User: What surface does this 73-residue minibinder cover on its target, a BrnT family toxin from Pseudomonadota?

Target: MLIEFDPAKDAINRDKHKLSLMLASDFEWDTAQIEEDRSEYYDEQRFKATGYIGQRLYVLIFCMRGDTPRAISLRRAEKYEERRYAKA

Starting binder: HEEEDRQMRAFAAGLSEDELKELRANLNRRLQANQYLLRRAGGGEFAAISERNISALQRQITIVDAAIVRVRQ

Structure prediction before any mutation:
């Protein structure tokens, strides 16, 4: 699936989480659990997807640009998020 | 669909009423998010993903609602 990202956001994500937003291109959307991200207010609505890249669970924050998702941040899921994903 | 639904029924059967209500709230937030995403996606692969998620979440909420009724009996 095509996914885009802002190079400035990629730089921030690499600094903060040691991951490139380029990895989001391998995100497994078919099994992802998506909810609205209400942690901060922005002009554009954001979504939180919990899903796999390879064998590991990640949390992807994204917004929609037309019909294309734009990755904003990507990090590995924490233990409690893994448990929540497995329960649902 | 049948295997997924069977798994959800089995999972829900092991939950308390409070846990079922929390699960229902989680499913509903995900349903709303996917409904919004579908409206934003004009078509294509991402819209198809959102449509499948909406259908599955609606079935799961129905299953959880039935489990809540059963626990209250």
């Amino acid at each position: 699936m095509l996914i885009e990202f802002d190079p400035a956001k990629d730089a921030i994500n690499r600094d903060k989480h040691k991951l490139s937003l380029m990895l989001a291109s391998d995100f497994e959307w078919d099994t992802a659990q998506i909810e609205e991200d209400r942690s901060e207010y922005y002009d554009e609505q954001r979504f939180k997807a919990t899903g796999y890249i390879g064998q590991r669970l990640y949390v992807l924050i994204f917004c929609m640009r037309g019909d294309t998702p734009r990755a904003i941040s990507l990090r590995r899921a924490e233990k409690y998020e893994e448990r929540r994903y497995a329960k649902a | 669909h049948e295997e997924e639904d069977r798994q959800m029924r089995a999972f829900a059967a092991g939950l308390s009423e409070d846990e079922l209500k929390e699960l229902r709230a989680n499913l509903n937030r995900r349903l709303q998010a996917n409904q919004y995403l579908l409206r934003r996606a004009g078509g294509g692969e991402f819209a198809a993903i959102s449509e499948r998620n909406i259908s599955a979440l609606q079935r799961q909420i129905t299953i959880v609602d039935a489990a809540i009724v059963r626990v209250r009996q």

Model: It covers a hydrophobic patch of strands and loops, including the toxin's Met1, Trp29, Ile34, Phe47, Phe62 and Met64, bordered by acidic Asp30 and Glu35. The binder's second and third helices lie across it, while the first reaches target Lys87. All structures and binding effects described here are computed, not measured.

User: What happens with phenylalanine 11 to leucine and arginine 30 to glutamine?

Model: Predicted affinity rises sharply, and this design becomes the parent for the next trial. Leu11 in the first helix still rests against target Lys87, and Gln30 in the second against target Gln33. The backbone of binder Gly42 gains a hydrogen bond to target Asp67. Smaller side chains may let the binder settle better, but neither mutation can be credited alone.

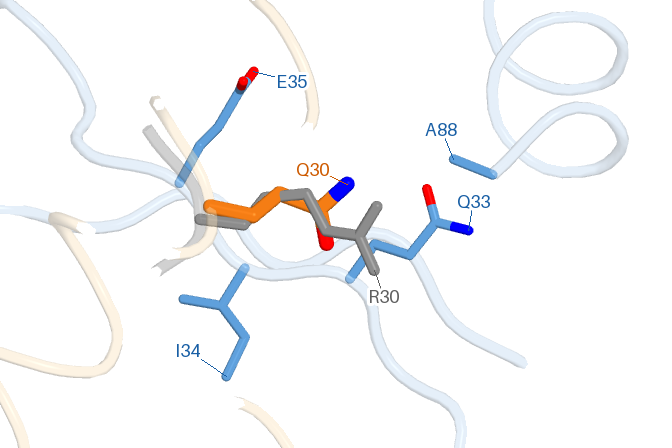
Arginine 30 to glutamine near target Gln33 and Glu35, with the old side chain gray, the new one orange and target residues blue. Here and below, any dashes link polar atoms that lie close in one sampled model; only those that persist from model to model count as bonds in the text.

User: And glutamate 45 to leucine with isoleucine 49 to valine?

Model: Predicted affinity falls steeply, so the parent stays. Both third-helix positions keep their partners, target Met1 and Trp29 respectively, so the contacts do not explain the loss.

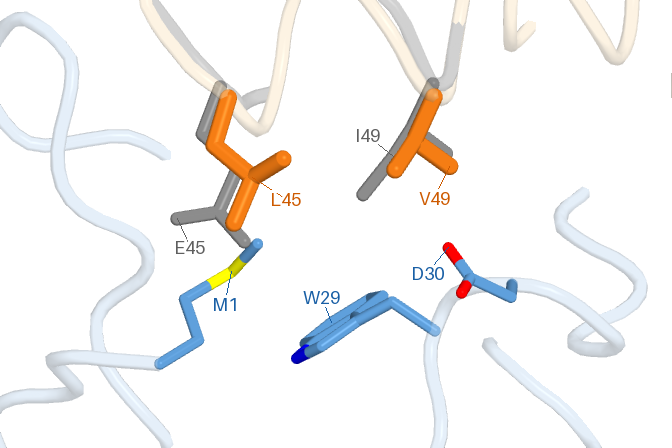
Isoleucine 49 to valine and glutamate 45 to leucine, beside target Met1, Trp29 and Asp30.

User: What about asparagine 53 to histidine?

Model: Predicted affinity rises, and the mutation is kept. Asparagine in this third-helix position only grazes target Ala32, whereas histidine hydrogen-bonds to the backbone of target Trp29 and Asp30. Its ring probably places polar nitrogens within reach of that loop.

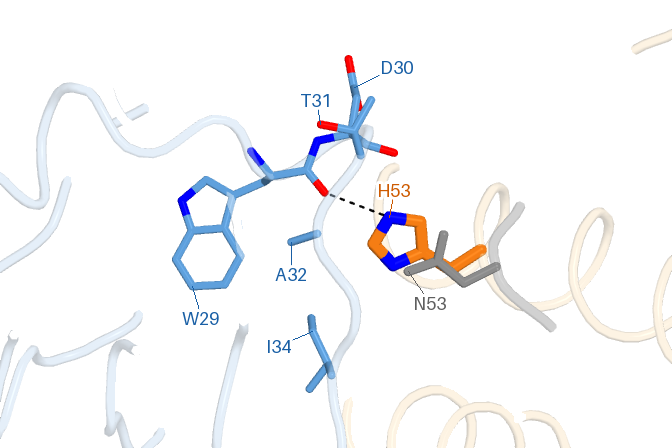
Asparagine 53 to histidine, beside target Trp29, Asp30 and Ala32.

User: Arginine 40 to lysine?

Model: Predicted affinity holds steady, and the parent stays. Arginine on the second helix brushes target Met64 and Gly66, and lysine only Gly66. With the charge preserved, little seems to be at stake.

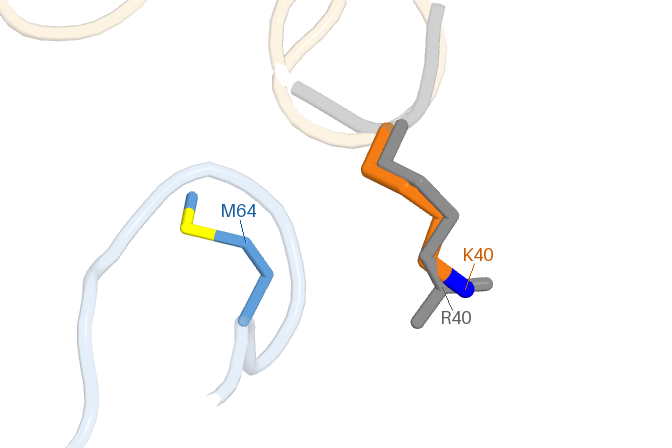
Arginine 40 to lysine, near target Met64.

User: How does leucine 23 to glutamate fare with glutamine 30 to lysine?

Model: Predicted affinity falls, and both are dropped. Position 23, on the second helix, loses its light contact with target Lys87 and Ala88. Lys30 hydrogen-bonds to target Gln33 and binder Arg40 settles against target Met64, yet these gains do not compensate. Either mutation could be responsible.

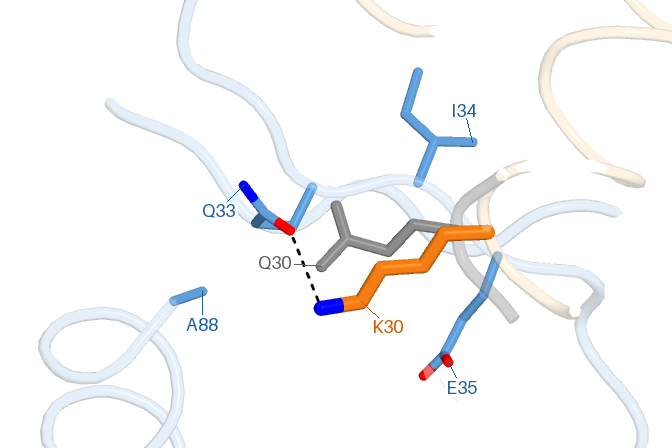
Glutamine 30 to lysine, near target Gln33 and Glu35.

User: Leucine 27 to methionine, leucine 37 to methionine and isoleucine 49 to alanine?

Model: There is a large fall in predicted affinity, so none is kept. Leu37, on the second helix, nestles among target Ile34, Phe47, Phe62 and Met64, and methionine loses the last of these. Ala49 gives up target Met1 and Trp29, only grazing Asp30, while Met27 loses a faint contact with target Ala88. Poorer coverage of the hydrophobic patch is a likely cause.

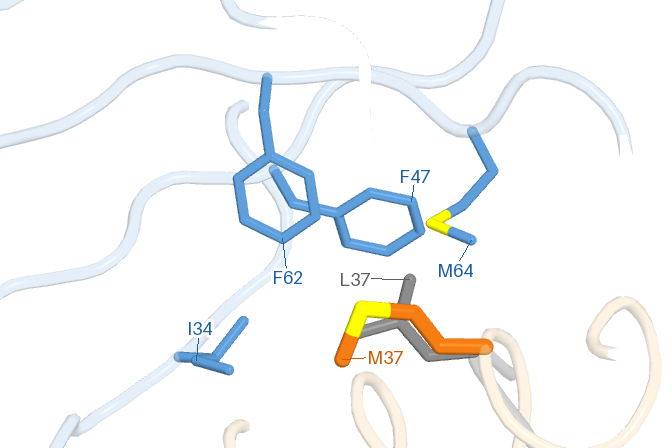
Leucine 37 to methionine, among target Ile34, Phe47, Phe62 and Met64.

User: Asparagine 26 to serine?

Model: Predicted affinity is about the same, and the parent stays. This second-helix position trades marginal contacts with target Arg84 and Ala88 for an equally marginal one with target Glu35.

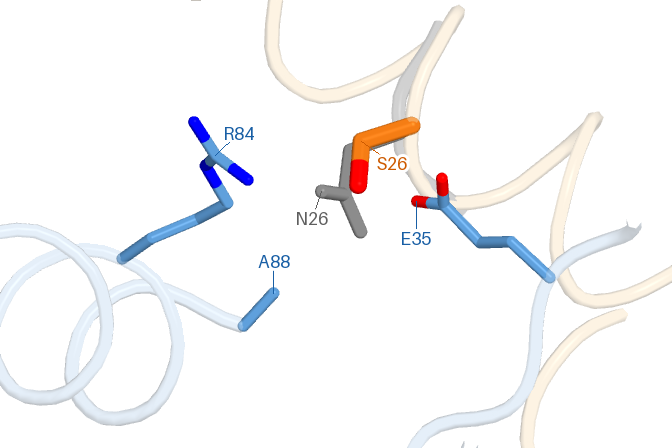
Asparagine 26 to serine, near target Glu35, Arg84 and Ala88.

User: What of glutamine 32 to tryptophan, leucine 37 to asparagine and arginine 52 to tyrosine?

Model: Predicted affinity falls sharply, and the variant, which cannot be placed reliably on the toxin, is discarded. In the parent, Gln32 skims target Arg38, Leu37 sits in the hydrophobic patch, and Arg52 forms a salt bridge with target Asp30. A polar amide plausibly suits that patch poorly, and tyrosine lacks the bridge's positive charge, but the trial cannot separate these effects.

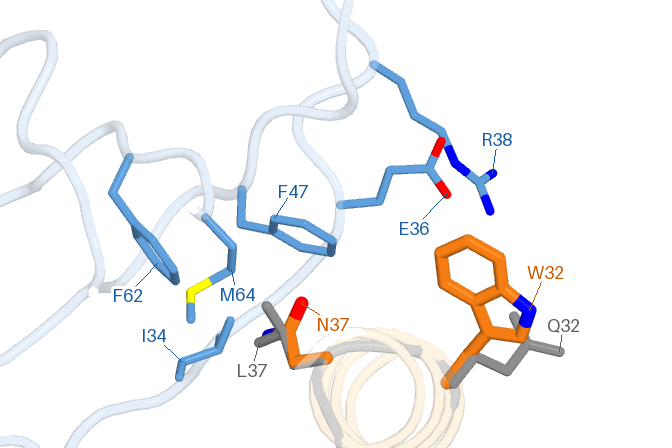
Leucine 37 to asparagine and glutamine 32 to tryptophan, overlaid on the parent's pose near target Ile34, Arg38 and Phe47.

User: Serine 16 to aspartate, valine 64 to alanine and aspartate 65 to glutamate?

Model: These leave predicted affinity essentially unchanged and are not kept. Binder position 16 lies in a loop and the others in the third helix, and none has lasting contact with the toxin before or after.

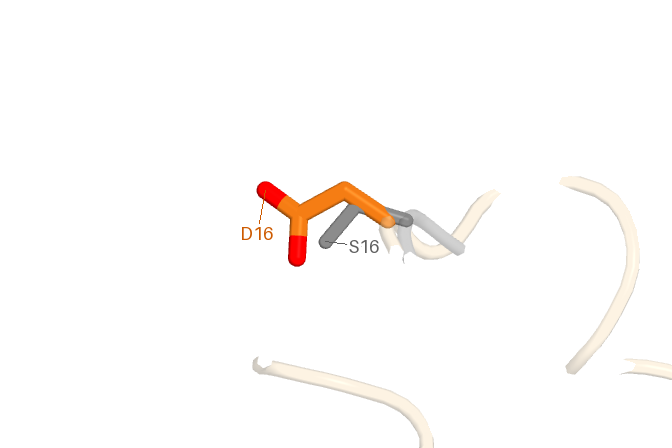
Serine 16 to aspartate, with no target residue close enough to draw.

User: Leucine 11 to glutamine, alanine 41 to arginine and arginine 52 to lysine?

Model: Predicted affinity stays level, and the parent remains. Gln11 replaces packing against target Lys87 with a hydrogen bond to its backbone. Arg41 brushes only target Asp67, where alanine also skims Met64 and Gly66. Lys52 loses the salt bridge to target Asp30, so either that bridge is dispensable or another change offsets it.

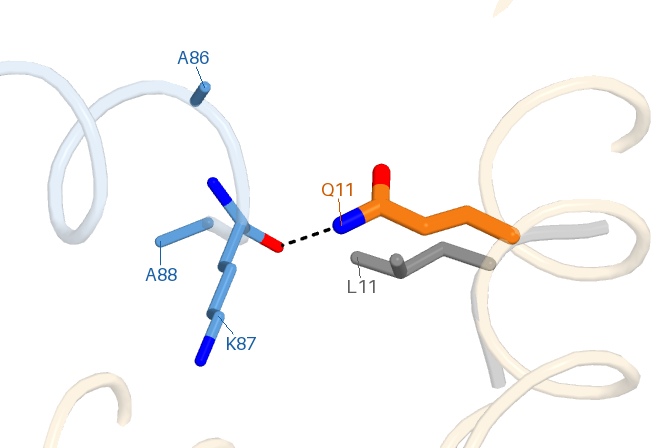
Leucine 11 to glutamine, near target Ala86, Lys87 and Ala88.

User: And valine 64 to alanine alone?

Model: Predicted affinity hardly moves, so valine stays. Neither side chain engages the toxin, which probably explains the indifference.

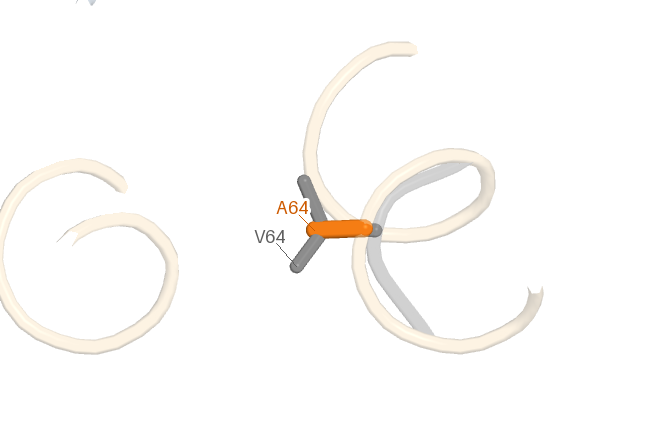
Valine 64 to alanine, with no target residue nearby.

User: What follows from leucine 37 to phenylalanine, glutamate 45 to aspartate and phenylalanine 46 to leucine?

Model: Predicted affinity falls a long way, and the parent stays. Phe46, on the third helix, spans target Met1, Trp29, Phe62, Met64 and Pro69, but leucine misses Phe62 and Pro69. The shorter Asp45 scarcely reaches target Met1, and binder Ile49 stops packing there. Phe37 keeps leucine's partners. Lost packing along the third helix may be the cost, though no mutation is isolated.

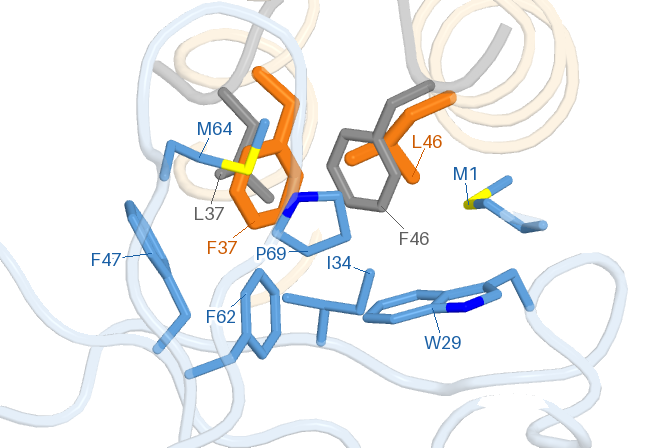
Phenylalanine 46 to leucine and leucine 37 to phenylalanine, among target Trp29, Phe47, Phe62 and Pro69.

User: Arginine 40 to glutamate?

Model: No real change in predicted affinity results, and arginine stays. Glutamate lies more closely against target Met64, and binder His53 adds packing against target Asp30. Since lysine is tolerated too, charge appears to matter little here.

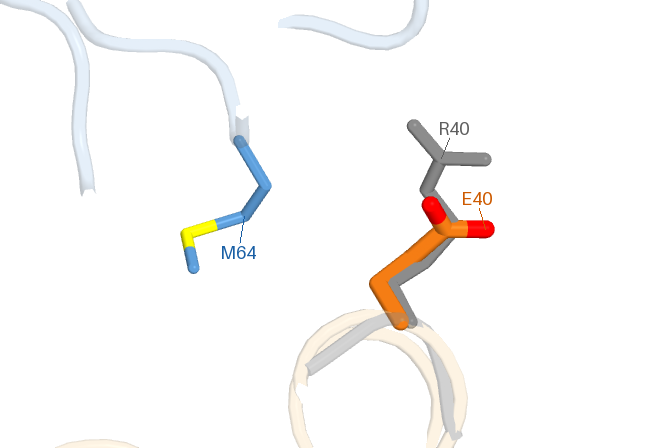
Arginine 40 to glutamate, near target Met64.

User: Leucine 23 to valine?

Model: Predicted affinity is much the same, so leucine remains. The smaller hydrophobic side chain preserves the glancing contact with target Lys87 and Ala88.

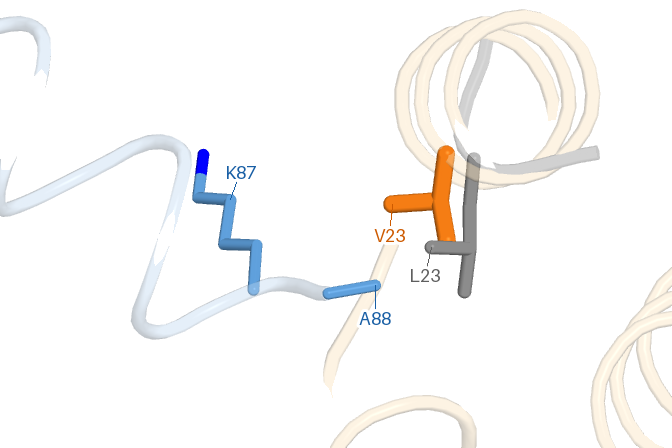
Leucine 23 to valine, near target Lys87 and Ala88.

User: Alanine 41 to threonine with glycine 43 to proline?

Model: Predicted affinity holds, and neither is adopted. Thr41, at the end of the second helix, presses against target Asp67, which alanine only brushes. Loop position 43 skims that same aspartate either way, so this edge seems permissive.

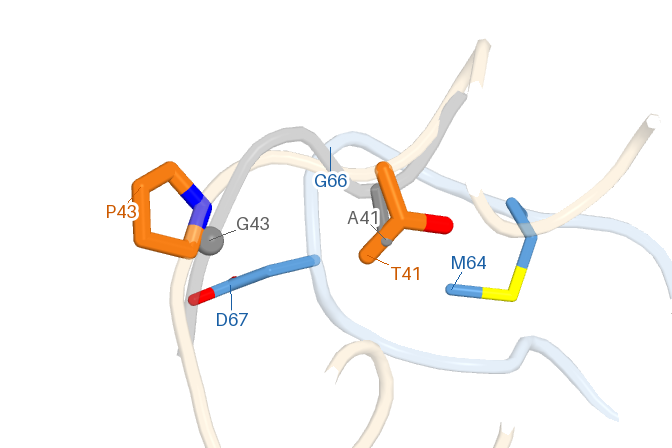
Alanine 41 to threonine and glycine 43 to proline, near target Met64, Gly66 and Asp67.

User: How about leucine 23 to isoleucine, arginine 40 to isoleucine and phenylalanine 46 to glutamate?

Model: Predicted affinity falls heavily, with no dependable bound arrangement, and the parent stays. Positions 23 and 40 touch the toxin only lightly in the parent and tolerate some other substitutions. Suspicion therefore rests on Glu46, which would put a charge where an aromatic ring meets the hydrophobic patch.

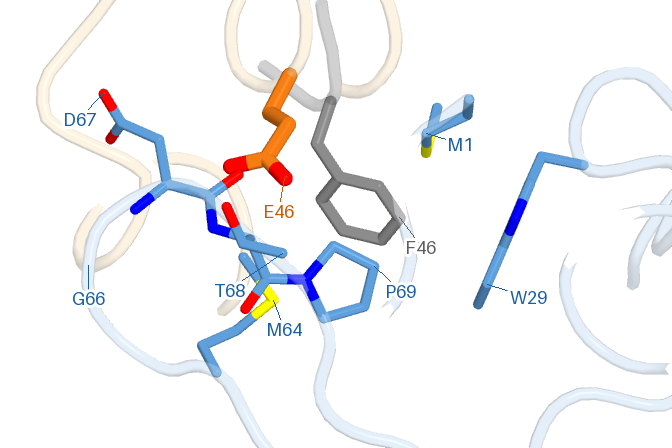
Phenylalanine 46 to glutamate, overlaid on the parent's pose near target Met1, Trp29, Met64 and Pro69.

User: Lysine 21 to valine, asparagine 26 to serine and serine 50 to leucine?

Model: Predicted affinity rises, making this the parent. Leu50, on the third helix, just reaches target Ile34, where serine has no lasting contact. Position 21 stays clear of the toxin, and Ser26 again grazes target Glu35. Binder Arg40 gains packing against target Met64, while binder Ile49 loses target Met1. Leucine may extend the hydrophobic contact, and Ser26 alone is neutral, but the credit remains uncertain.

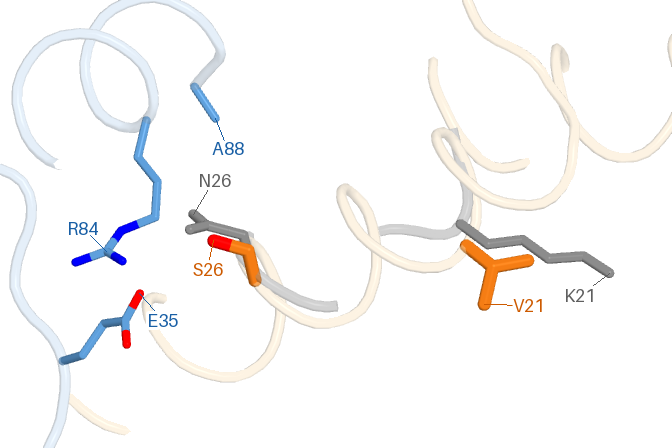
Asparagine 26 to serine and lysine 21 to valine, with target Glu35, Arg84 and Ala88.

User: Leucine 23 to asparagine, glutamine 30 to tryptophan and leucine 50 to isoleucine?

Model: A steep fall in predicted affinity leaves the parent in place. Trp30 adds target Glu35 and Ala88 to its Gln33 contact, and Ile50 still skims target Ile34. However, Asn23 loses touch with the toxin, and binder Leu11 no longer rests against target Lys87. The bulky ring or the polar Asn23 may unsettle this end of the interface.

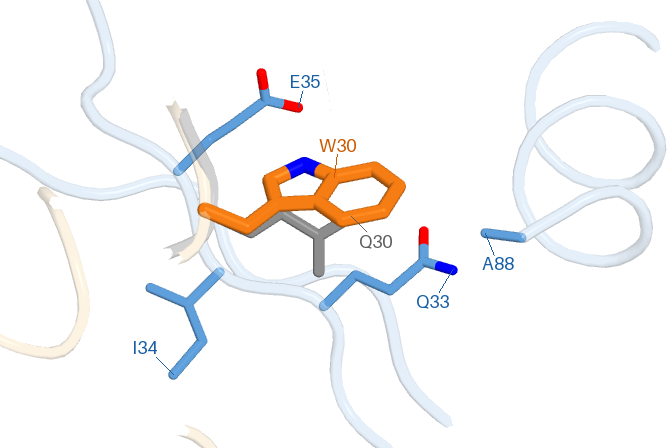
Glutamine 30 to tryptophan, near target Gln33, Glu35 and Ala88.

User: Arginine 29 to lysine with leucine 37 to tyrosine?

Model: Predicted affinity falls sharply, the binder's placement becomes uncertain, and neither is kept. In the parent, Arg29 forms a salt bridge with target Glu35, which the shorter lysine might not maintain. Tyrosine would bring extra bulk and a hydroxyl into Leu37's hydrophobic site. Either could contribute.

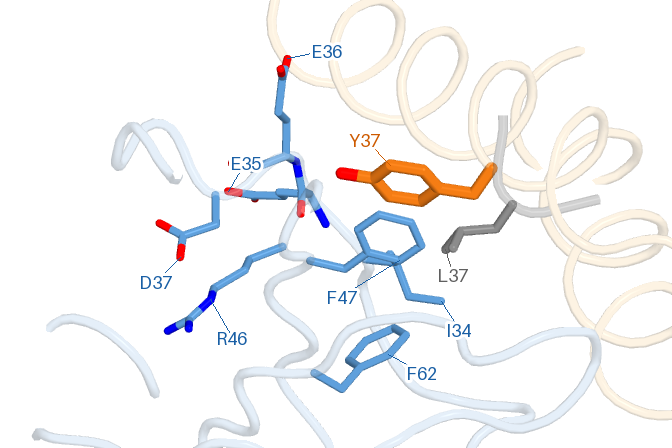
Leucine 37 to tyrosine, near target Ile34, Phe47 and Phe62.

User: Which design is best overall, and what does this target want?

Model: The best combines phenylalanine 11 to leucine, lysine 21 to valine, asparagine 26 to serine, arginine 30 to glutamine, serine 50 to leucine and asparagine 53 to histidine. Its predicted affinity is far above the starting binder's, and its interface is modelled with confidence.

Final binder: HEEEDRQMRALAAGLSEDELVELRASLNRQLQANQYLLRRAGGGEFAAILERHISALQRQITIVDAAIVRVRQ

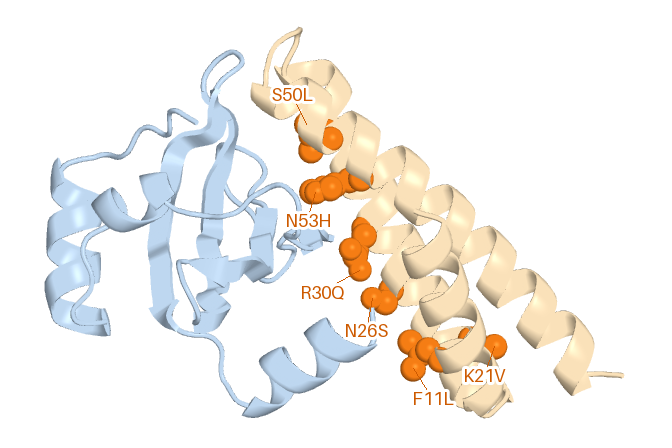
The final complex, with the target pale blue, the binder pale orange and the mutated side chains as orange spheres.

The predictions favor a hydrophobic center on the binder: Leu37 against target Ile34, Phe47, Phe62 and Met64, aromatic Phe46 spanning target Met1, Trp29, Phe62, Met64 and Pro69, and Ile49 on target Trp29. Every trial altering one of these fares much worse, though always alongside other mutations. Binder Ala33 and Tyr36 also cover target Phe47 but are untested.

Around that center, the predictions favor polar partners: His53 for the backbone of target Trp29 and Asp30, the only gain traced to a single mutation, and Gln30 beside target Gln33. Binder Arg29 and Arg52 pair with target Glu35 and Asp30, though the latter bridge may be replaceable. Binder positions 40, 41 and 43 appear tolerant. The computed results argue against polar or bulkier residues at binder position 37, smaller or charged ones at 46, shorter ones at 49 and, more tentatively, polar ones at 23 or large ones at 30.